# A minibinder against an IPExxxVDY family protein

The binder covered a mixed surface on its target, an IPExxxVDY family protein from Bacteroidota. This surface took in the target's N-terminal helix, a pair of strands with their adjoining loops, and an acidic C-terminal tail. The 69-residue binder met it with two helices.

Target sequence: MKSIKKHIINLAVEKSVDLIGISSSVPDYKLCWQLNQDFNFEFKRISDLVLYNDKKNDTQTFSLYKYSIDDILVIFLGNKIEKGFFFDELKMIDYFIILYNNQNKTISVDELKENLKKTSGINGVFKIDAKSLKAKSKLNFEIPE

Starting binder sequence: NREAIAEYFKQRLKQLLKAFAFVLKRIAKAGPGNASERDKRILRYLIKQFNAFVRRVREAMEAMAEEEQ

Modelled complex:
Amino acid sequence: MKSIKKHIINLAVEKSVDLIGISSSVPDYKLCWQLNQDFNFEFKRISDLVLYNDKKNDTQTFSLYKYSIDDILVIFLGNKIEKGFFFDELKMIDYFIILYNNQNKTISVDELKENLKKTSGINGVFKIDAKSLKAKSKLNFEIPE
Amino acid sequence: NREAIAEYFKQRLKQLLKAFAFVLKRIAKAGPGNASERDKRILRYLIKQFNAFVRRVREAMEAMAEEEQ
């Protein structure tokens, strides 16, 4: 309860998040299923994220999966879509894993990265500095139920 | 910081309203019964995002009130 409220407030003031990029040709639903089996994750598909892109004058939809562990919100987000990317400067990335409310480092990002590298079908895993991204505010989206 | 939080929610609301306006315009242009399944699905997603936005605003207001008590 309180950590969820802190998570919302932290997003509102653009606090840092942990961002991992994944290169993989495996479809999102298959990769999430595999991660659940291999690492005992509980990713569940939720409503796609819709963003309005001012430059393209169009909406874009991105796949979302989520689960929570120890009040940490873990998001699996598609980067590539038919007409664009969630982050245009990261065109080599197919999916993101985003950790919200991990400021106490309860989840080791380095350990998670190494575990993901061992996953069949993942070609690359990258720790990304979210603060360096031009459109970093896009990470402050509403997460549906 | 209350001002930063308010500005954040203001900007998010503007983005949601732009997305709604765009999709509703496309649905209206298509005419009765002719809206694409894609646009109808996008509208359903936007409604869910708006509901989540309202919850975030309510929770932020409660958290700020609690800190003042």

All structures and binding effects described here were inferred by computation rather than observed. Each mutant was built on the best design so far, called the incumbent, and compared with it. Mutations always refer to binder residues.

## Helix 2 and the ends of the target chain

Under E62D, predicted affinity for the target held steady. E62, late in helix 2, had only grazed target K5, and the shorter aspartate made no lasting contact. So marginal an interaction apparently offered little to lose.

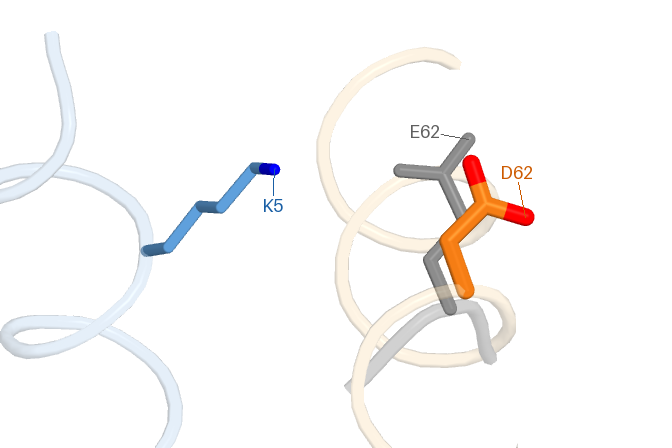
E62D beside target K5, with the old side chain gray, the new one orange and target residues blue. Each close-up shows one of several predicted models, with close polar atoms joined by dashes; the discussion ignores those that don't recur across predictions.

With R55K in place, the incumbent was matched as a predicted binder. R55, on helix 2, had packed against target E145 and formed a salt bridge with it. Lysine kept the charge but neither contact, suggesting that this link to the target's last residue was dispensable.

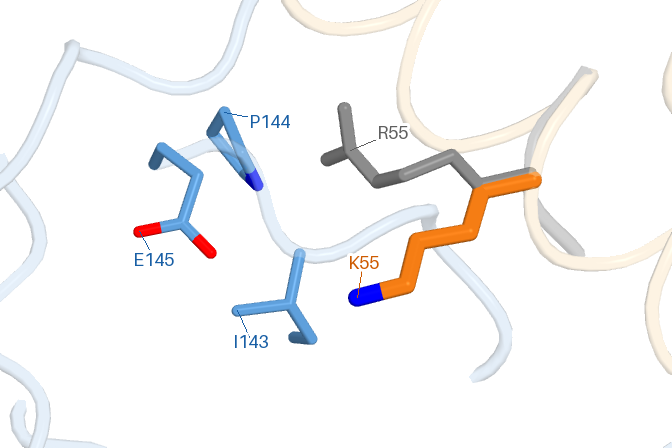
R55K with target I143, P144 and E145.

## Helix 1 facing the tail and the strands

The binder carrying R12M fell far below the incumbent in predicted binding. R12, on helix 1, had formed a salt bridge with target E142. Methionine is long but uncharged and cannot make that pairing, and the mutant could not be placed on the target with confidence.

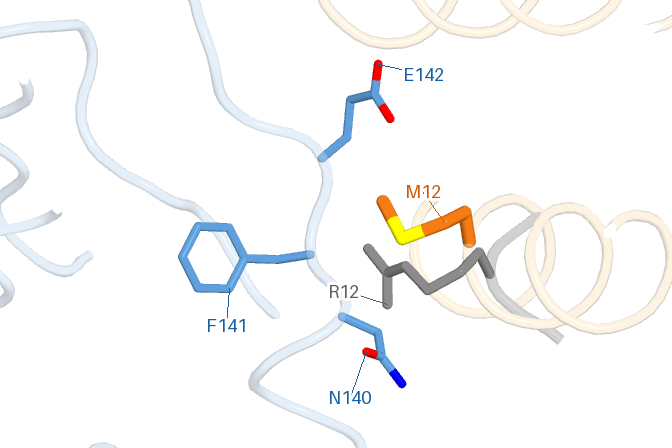
R12M with target N140, F141 and E142.

For R12K, computed affinity was far lower than the incumbent's. Again no reliable binding arrangement emerged, although the positive charge remained. Arginine's longer reach and flat guanidinium group, which can donate several hydrogen bonds, probably suited target E142 in a way that lysine's amine did not.

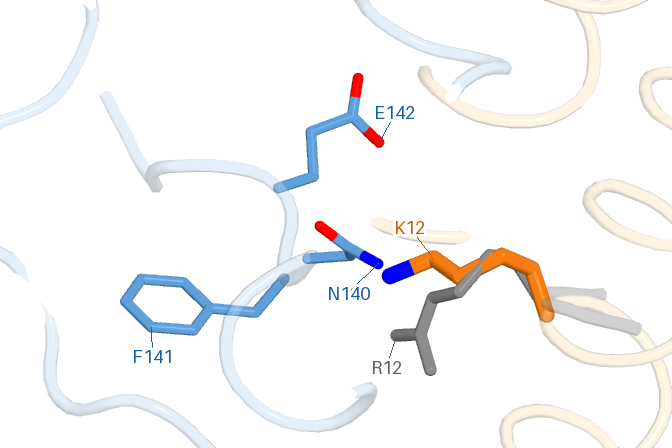
R12K with target N140, F141 and E142.

The Q15W mutant was expected to bind far more weakly than the incumbent. Q15, further along helix 1, had lightly touched target Y52 and D54. The bulky indole may not have fitted there, but with no trustworthy model of the complex, crowding remained a guess.

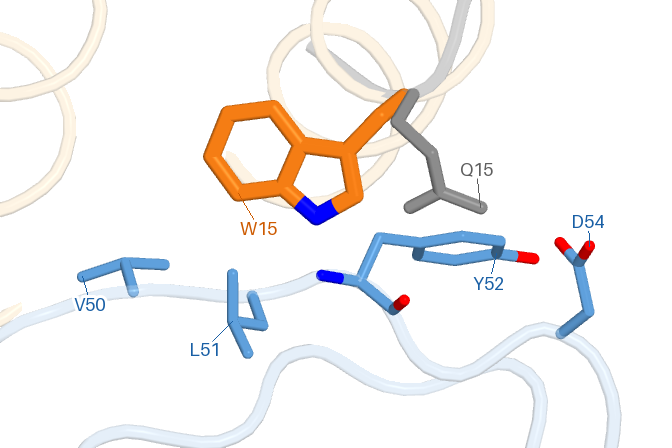
Q15W with target V50, L51, Y52 and D54.

Under R12Y, predicted affinity dropped steeply. Tyrosine offered a ring and a hydroxyl in place of the salt bridge to target E142, and the binder's placement was again uncertain. Three different substitutes together pointed to a need for arginine itself.

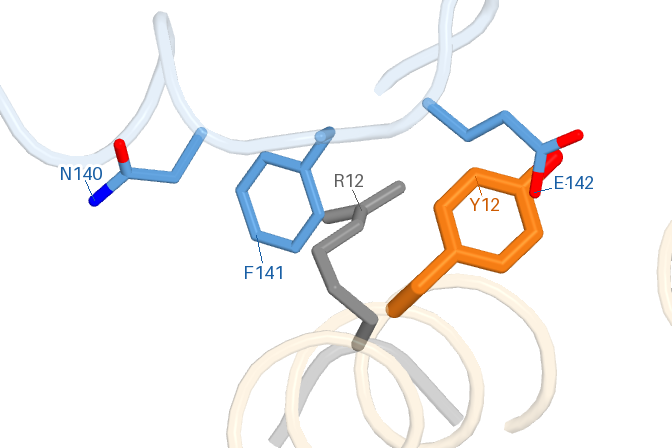
R12Y with target N140, F141 and E142.

## Around the target's N-terminal segment

With E59A, the incumbent was outperformed as a predicted binder. E59, on helix 2, had brushed target I4 and I8, while alanine brushed target K5 and I8. Binder R12 gained packing against target N140 and E142 and a hydrogen bond to the N140 backbone, though binder R56 lost its salt bridge to E142. Removing a carboxylate from beside nonpolar side chains may have let the helices settle more comfortably. This mutant became the incumbent.

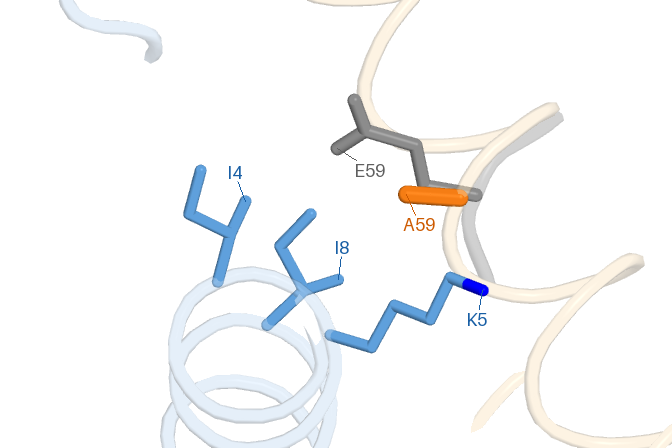
E59A with target I4, K5 and I8.

The binder carrying Y8I matched the incumbent in modelled binding. Y8, on helix 1, had packed against target L11, A12 and N140 and hydrogen-bonded to the N140 backbone. Isoleucine only skimmed A12. Meanwhile binder A52 came against target E142 and binder R56 recovered its salt bridge there, which may have offset the loss. The incumbent stayed, with its tyrosine.

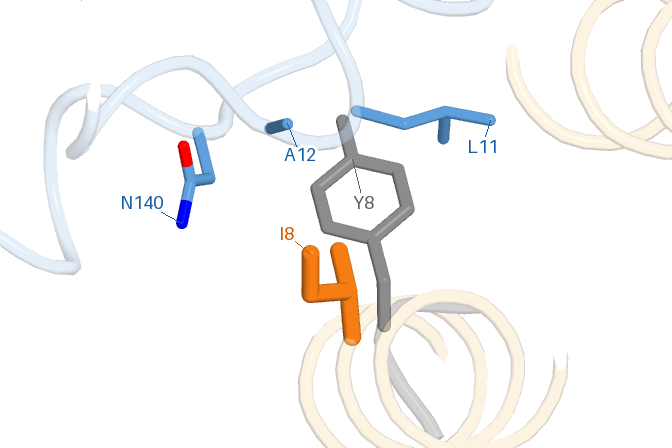
Y8I with target L11, A12 and N140.

## The face of the strands

For F22D, computed affinity was lower than the incumbent's. F22, on helix 1, had spread its ring across target Y52, N57, D58 and T59. Aspartate still touched Y52 and hydrogen-bonded to T59, but it covered less surface and put a negative charge close to D58. Lost packing and repulsion probably outweighed the new bond.

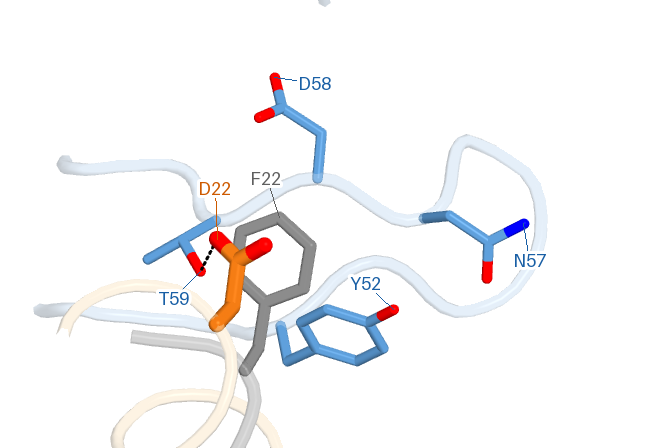
F22D with target Y52, N57, D58 and T59.

The Y45L mutant was expected to bind more strongly than the incumbent. On helix 2, leucine packed against the same target residues as tyrosine had: S47, D48 and V50. The gains lay nearby, where binder R38 and R41 formed salt bridges with target D58 and D48 respectively, and binder I42 reached target T59. A more compact hydrophobic side chain may have let the helix sit closer. The new incumbent carried E59A/Y45L.

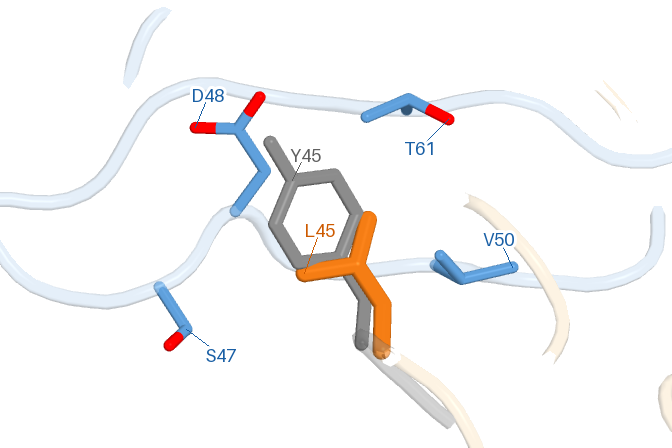
Y45L with target S47, D48, V50 and T61.

## The edges of the interface

Under R38K/A63M, predicted affinity was about unchanged. Near the start of helix 2, lysine gave up the salt bridge that R38 had made with target D58, although binder R26 took up that partner. Near the other end, methionine kept the contact of A63 with target K5 and added target I9. The two mutations may have been individually neutral or may have cancelled, and neither was kept.

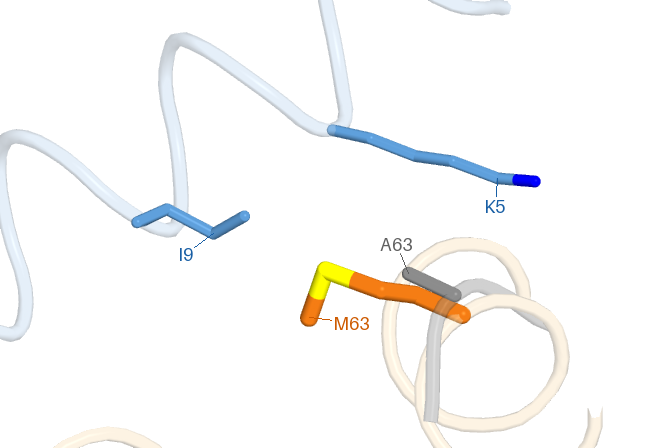
A63M with target K5 and I9.

With Y8M/K48I, the incumbent was equalled as a predicted binder. Of the tyrosine's contacts, methionine kept only the packing against target N140. On helix 2, isoleucine exchanged the hydrogen bond from K48 to target S47 for packing against S47 and P144. Binder R12 lost contacts with target N140, while binder R56 gained bonds to N140 and E142. These trades seemed to balance, and the incumbent remained.

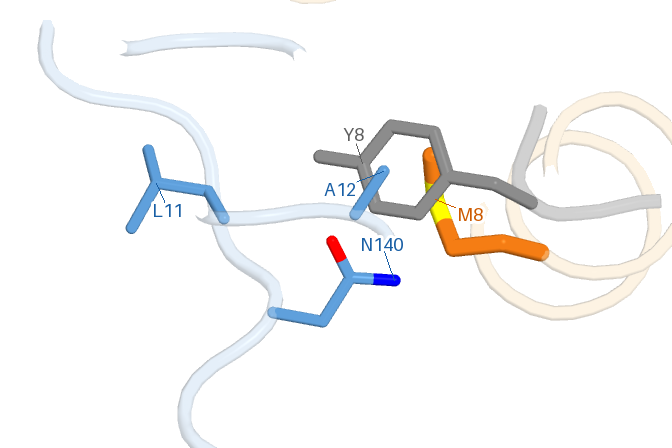
Y8M with target L11, A12 and N140.

The binder carrying R38H was level with the incumbent in modelled binding. Histidine, shorter and mostly uncharged, lost the salt bridge to target D58 and found no steady partner. This single mutation suggested that the bridge had contributed little, and so was unlikely to explain the earlier gain from Y45L.

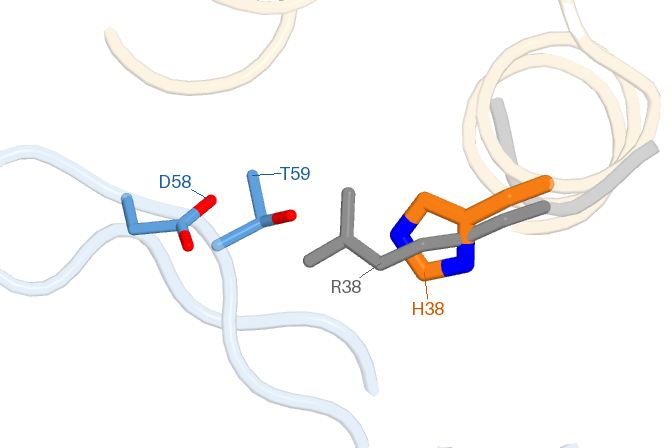
R38H with target D58 and T59.

## The middle of helix 2

For F53P, computed affinity was far below the incumbent's. Proline still packed against target E142, as phenylalanine had, but binder Y8 lost its contact with target A12 and its bond to the N140 backbone. New contacts with E142 also appeared, so the interface changes hardly explained so large a fall. Proline lacks the backbone NH that a helix needs, and it probably distorted helix 2.

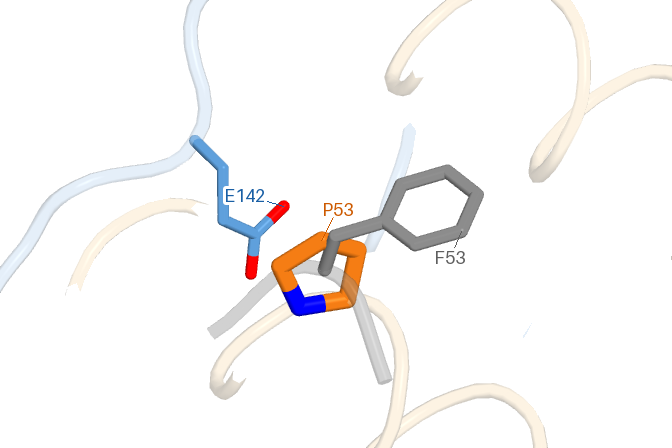
F53P with target E142.

The L45Q mutant was expected to bind far more weakly than the incumbent. Glutamine kept the packing against target S47 and V50 but lost D48, and the salt bridge from binder R41 to D48 disappeared too. Both tyrosine and leucine had offered a sizeable nonpolar surface here. A polar amide against the valine was probably a poor substitute, even at a size similar to leucine's.

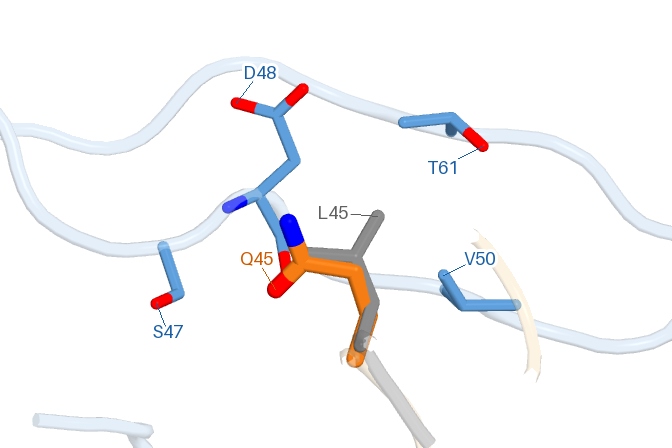
L45Q with target S47, D48, V50 and T61.

## Contacts on either side of the strand edge

Under Y8I/Q15N, predicted affinity rose. Isoleucine retained only the packing against target N140. Where Q15 had barely reached target Y52, the shorter asparagine packed against it and hydrogen-bonded to its backbone. Binder R56 also regained its salt bridge with target E142, and binder R12 exchanged some tail contacts for packing against target F141. Y8I alone had been neutral, which made Q15N the likelier contributor, but that comparison used an earlier incumbent and Q15N was never tried alone. Both mutations were carried forward.

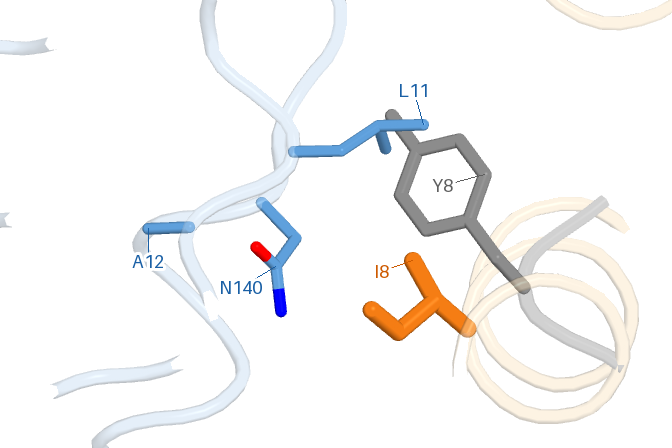
Y8I with target L11, A12 and N140.

With I42F/R55S, the incumbent remained by far the better predicted binder. I42, on helix 2, had packed against target V50, whereas phenylalanine lay against target T59 and T61 instead. Serine lost the packing of R55 against target H7 and its salt bridge to E145, and binder K48 lost its hydrogen bond to target S47. The earlier tolerance of R55K cast suspicion on the bulky ring at 42, but serine is a more drastic change than lysine, and the two effects could not be separated.

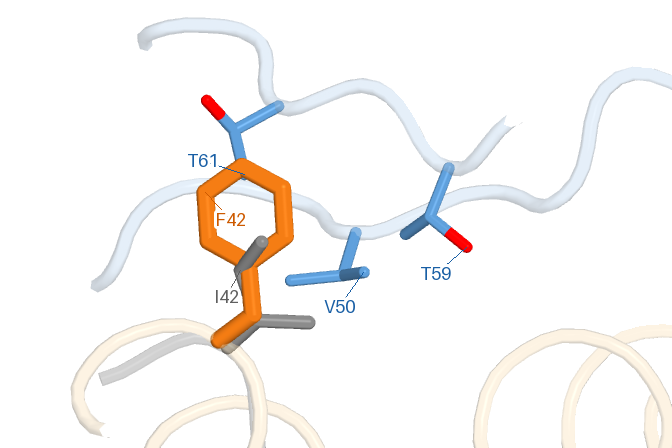
I42F with target V50, T59 and T61.

The binder carrying Q11M/R41K was on par with the incumbent in modelled binding. Position 11, on helix 1, made no steady target contact with either side chain. On helix 2, lysine only grazed target D48, where R41 had formed a salt bridge. This bridge too appeared to matter little, and neither mutation was kept.

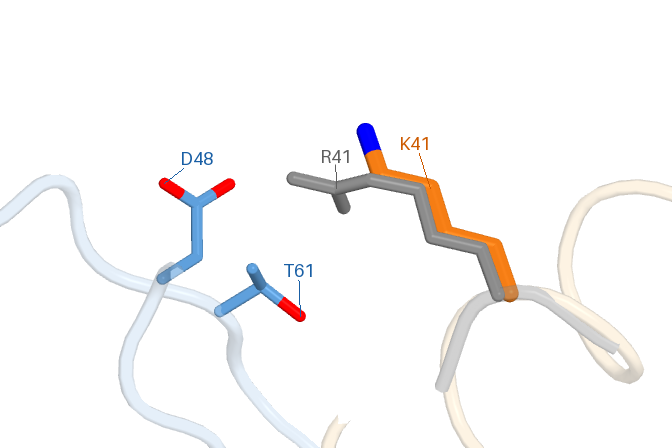
R41K with target D48 and T61.

## What the target wanted from a binder

The best design overall carried Y8I/Q15N/Y45L/E59A. It was predicted to bind far better than the starting design, with a confidently modelled interface.

Final binder sequence: NREAIAEIFKQRLKNLLKAFAFVLKRIAKAGPGNASERDKRILRLLIKQFNAFVRRVRAAMEAMAEEEQ

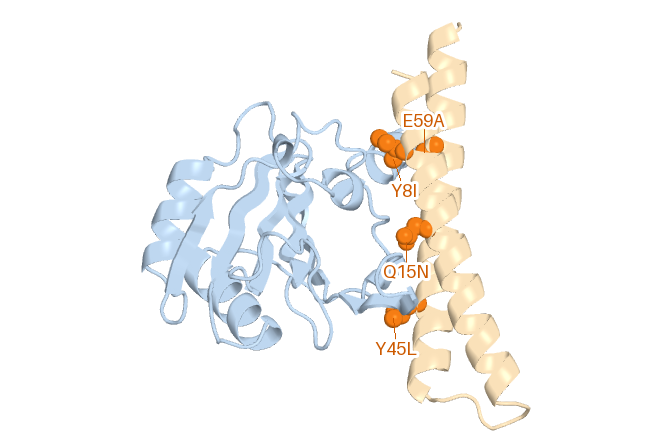
The whole final complex, with the target pale blue, the binder pale orange and the side chains that differ from the start as orange spheres.

At the target's tail, the predictions favored arginine at binder position 12, paired with target E142. Along the strands, they favored nonpolar packing: phenylalanine at 22 against target Y52 and its neighbors, and leucine at 45 against target V50. Binder I42, L46 and Q49 also met V50, with Q49 bonding to its backbone, though none of these was tested alone. Small side chains suited two other binder positions, with alanine at 59 facing the target's N-terminal helix and, less certainly, asparagine at 15 reaching the backbone of target Y52.

Binder position 8 tolerated several hydrophobic side chains, and the peripheral salt bridges from 38, 41 and 55 could each be lost at little predicted cost. The predictions argued against replacing R12, even with lysine, and against tryptophan at 15, aspartate at 22, glutamine at 45, proline at 53 within helix 2, and phenylalanine at 42 combined with serine at 55.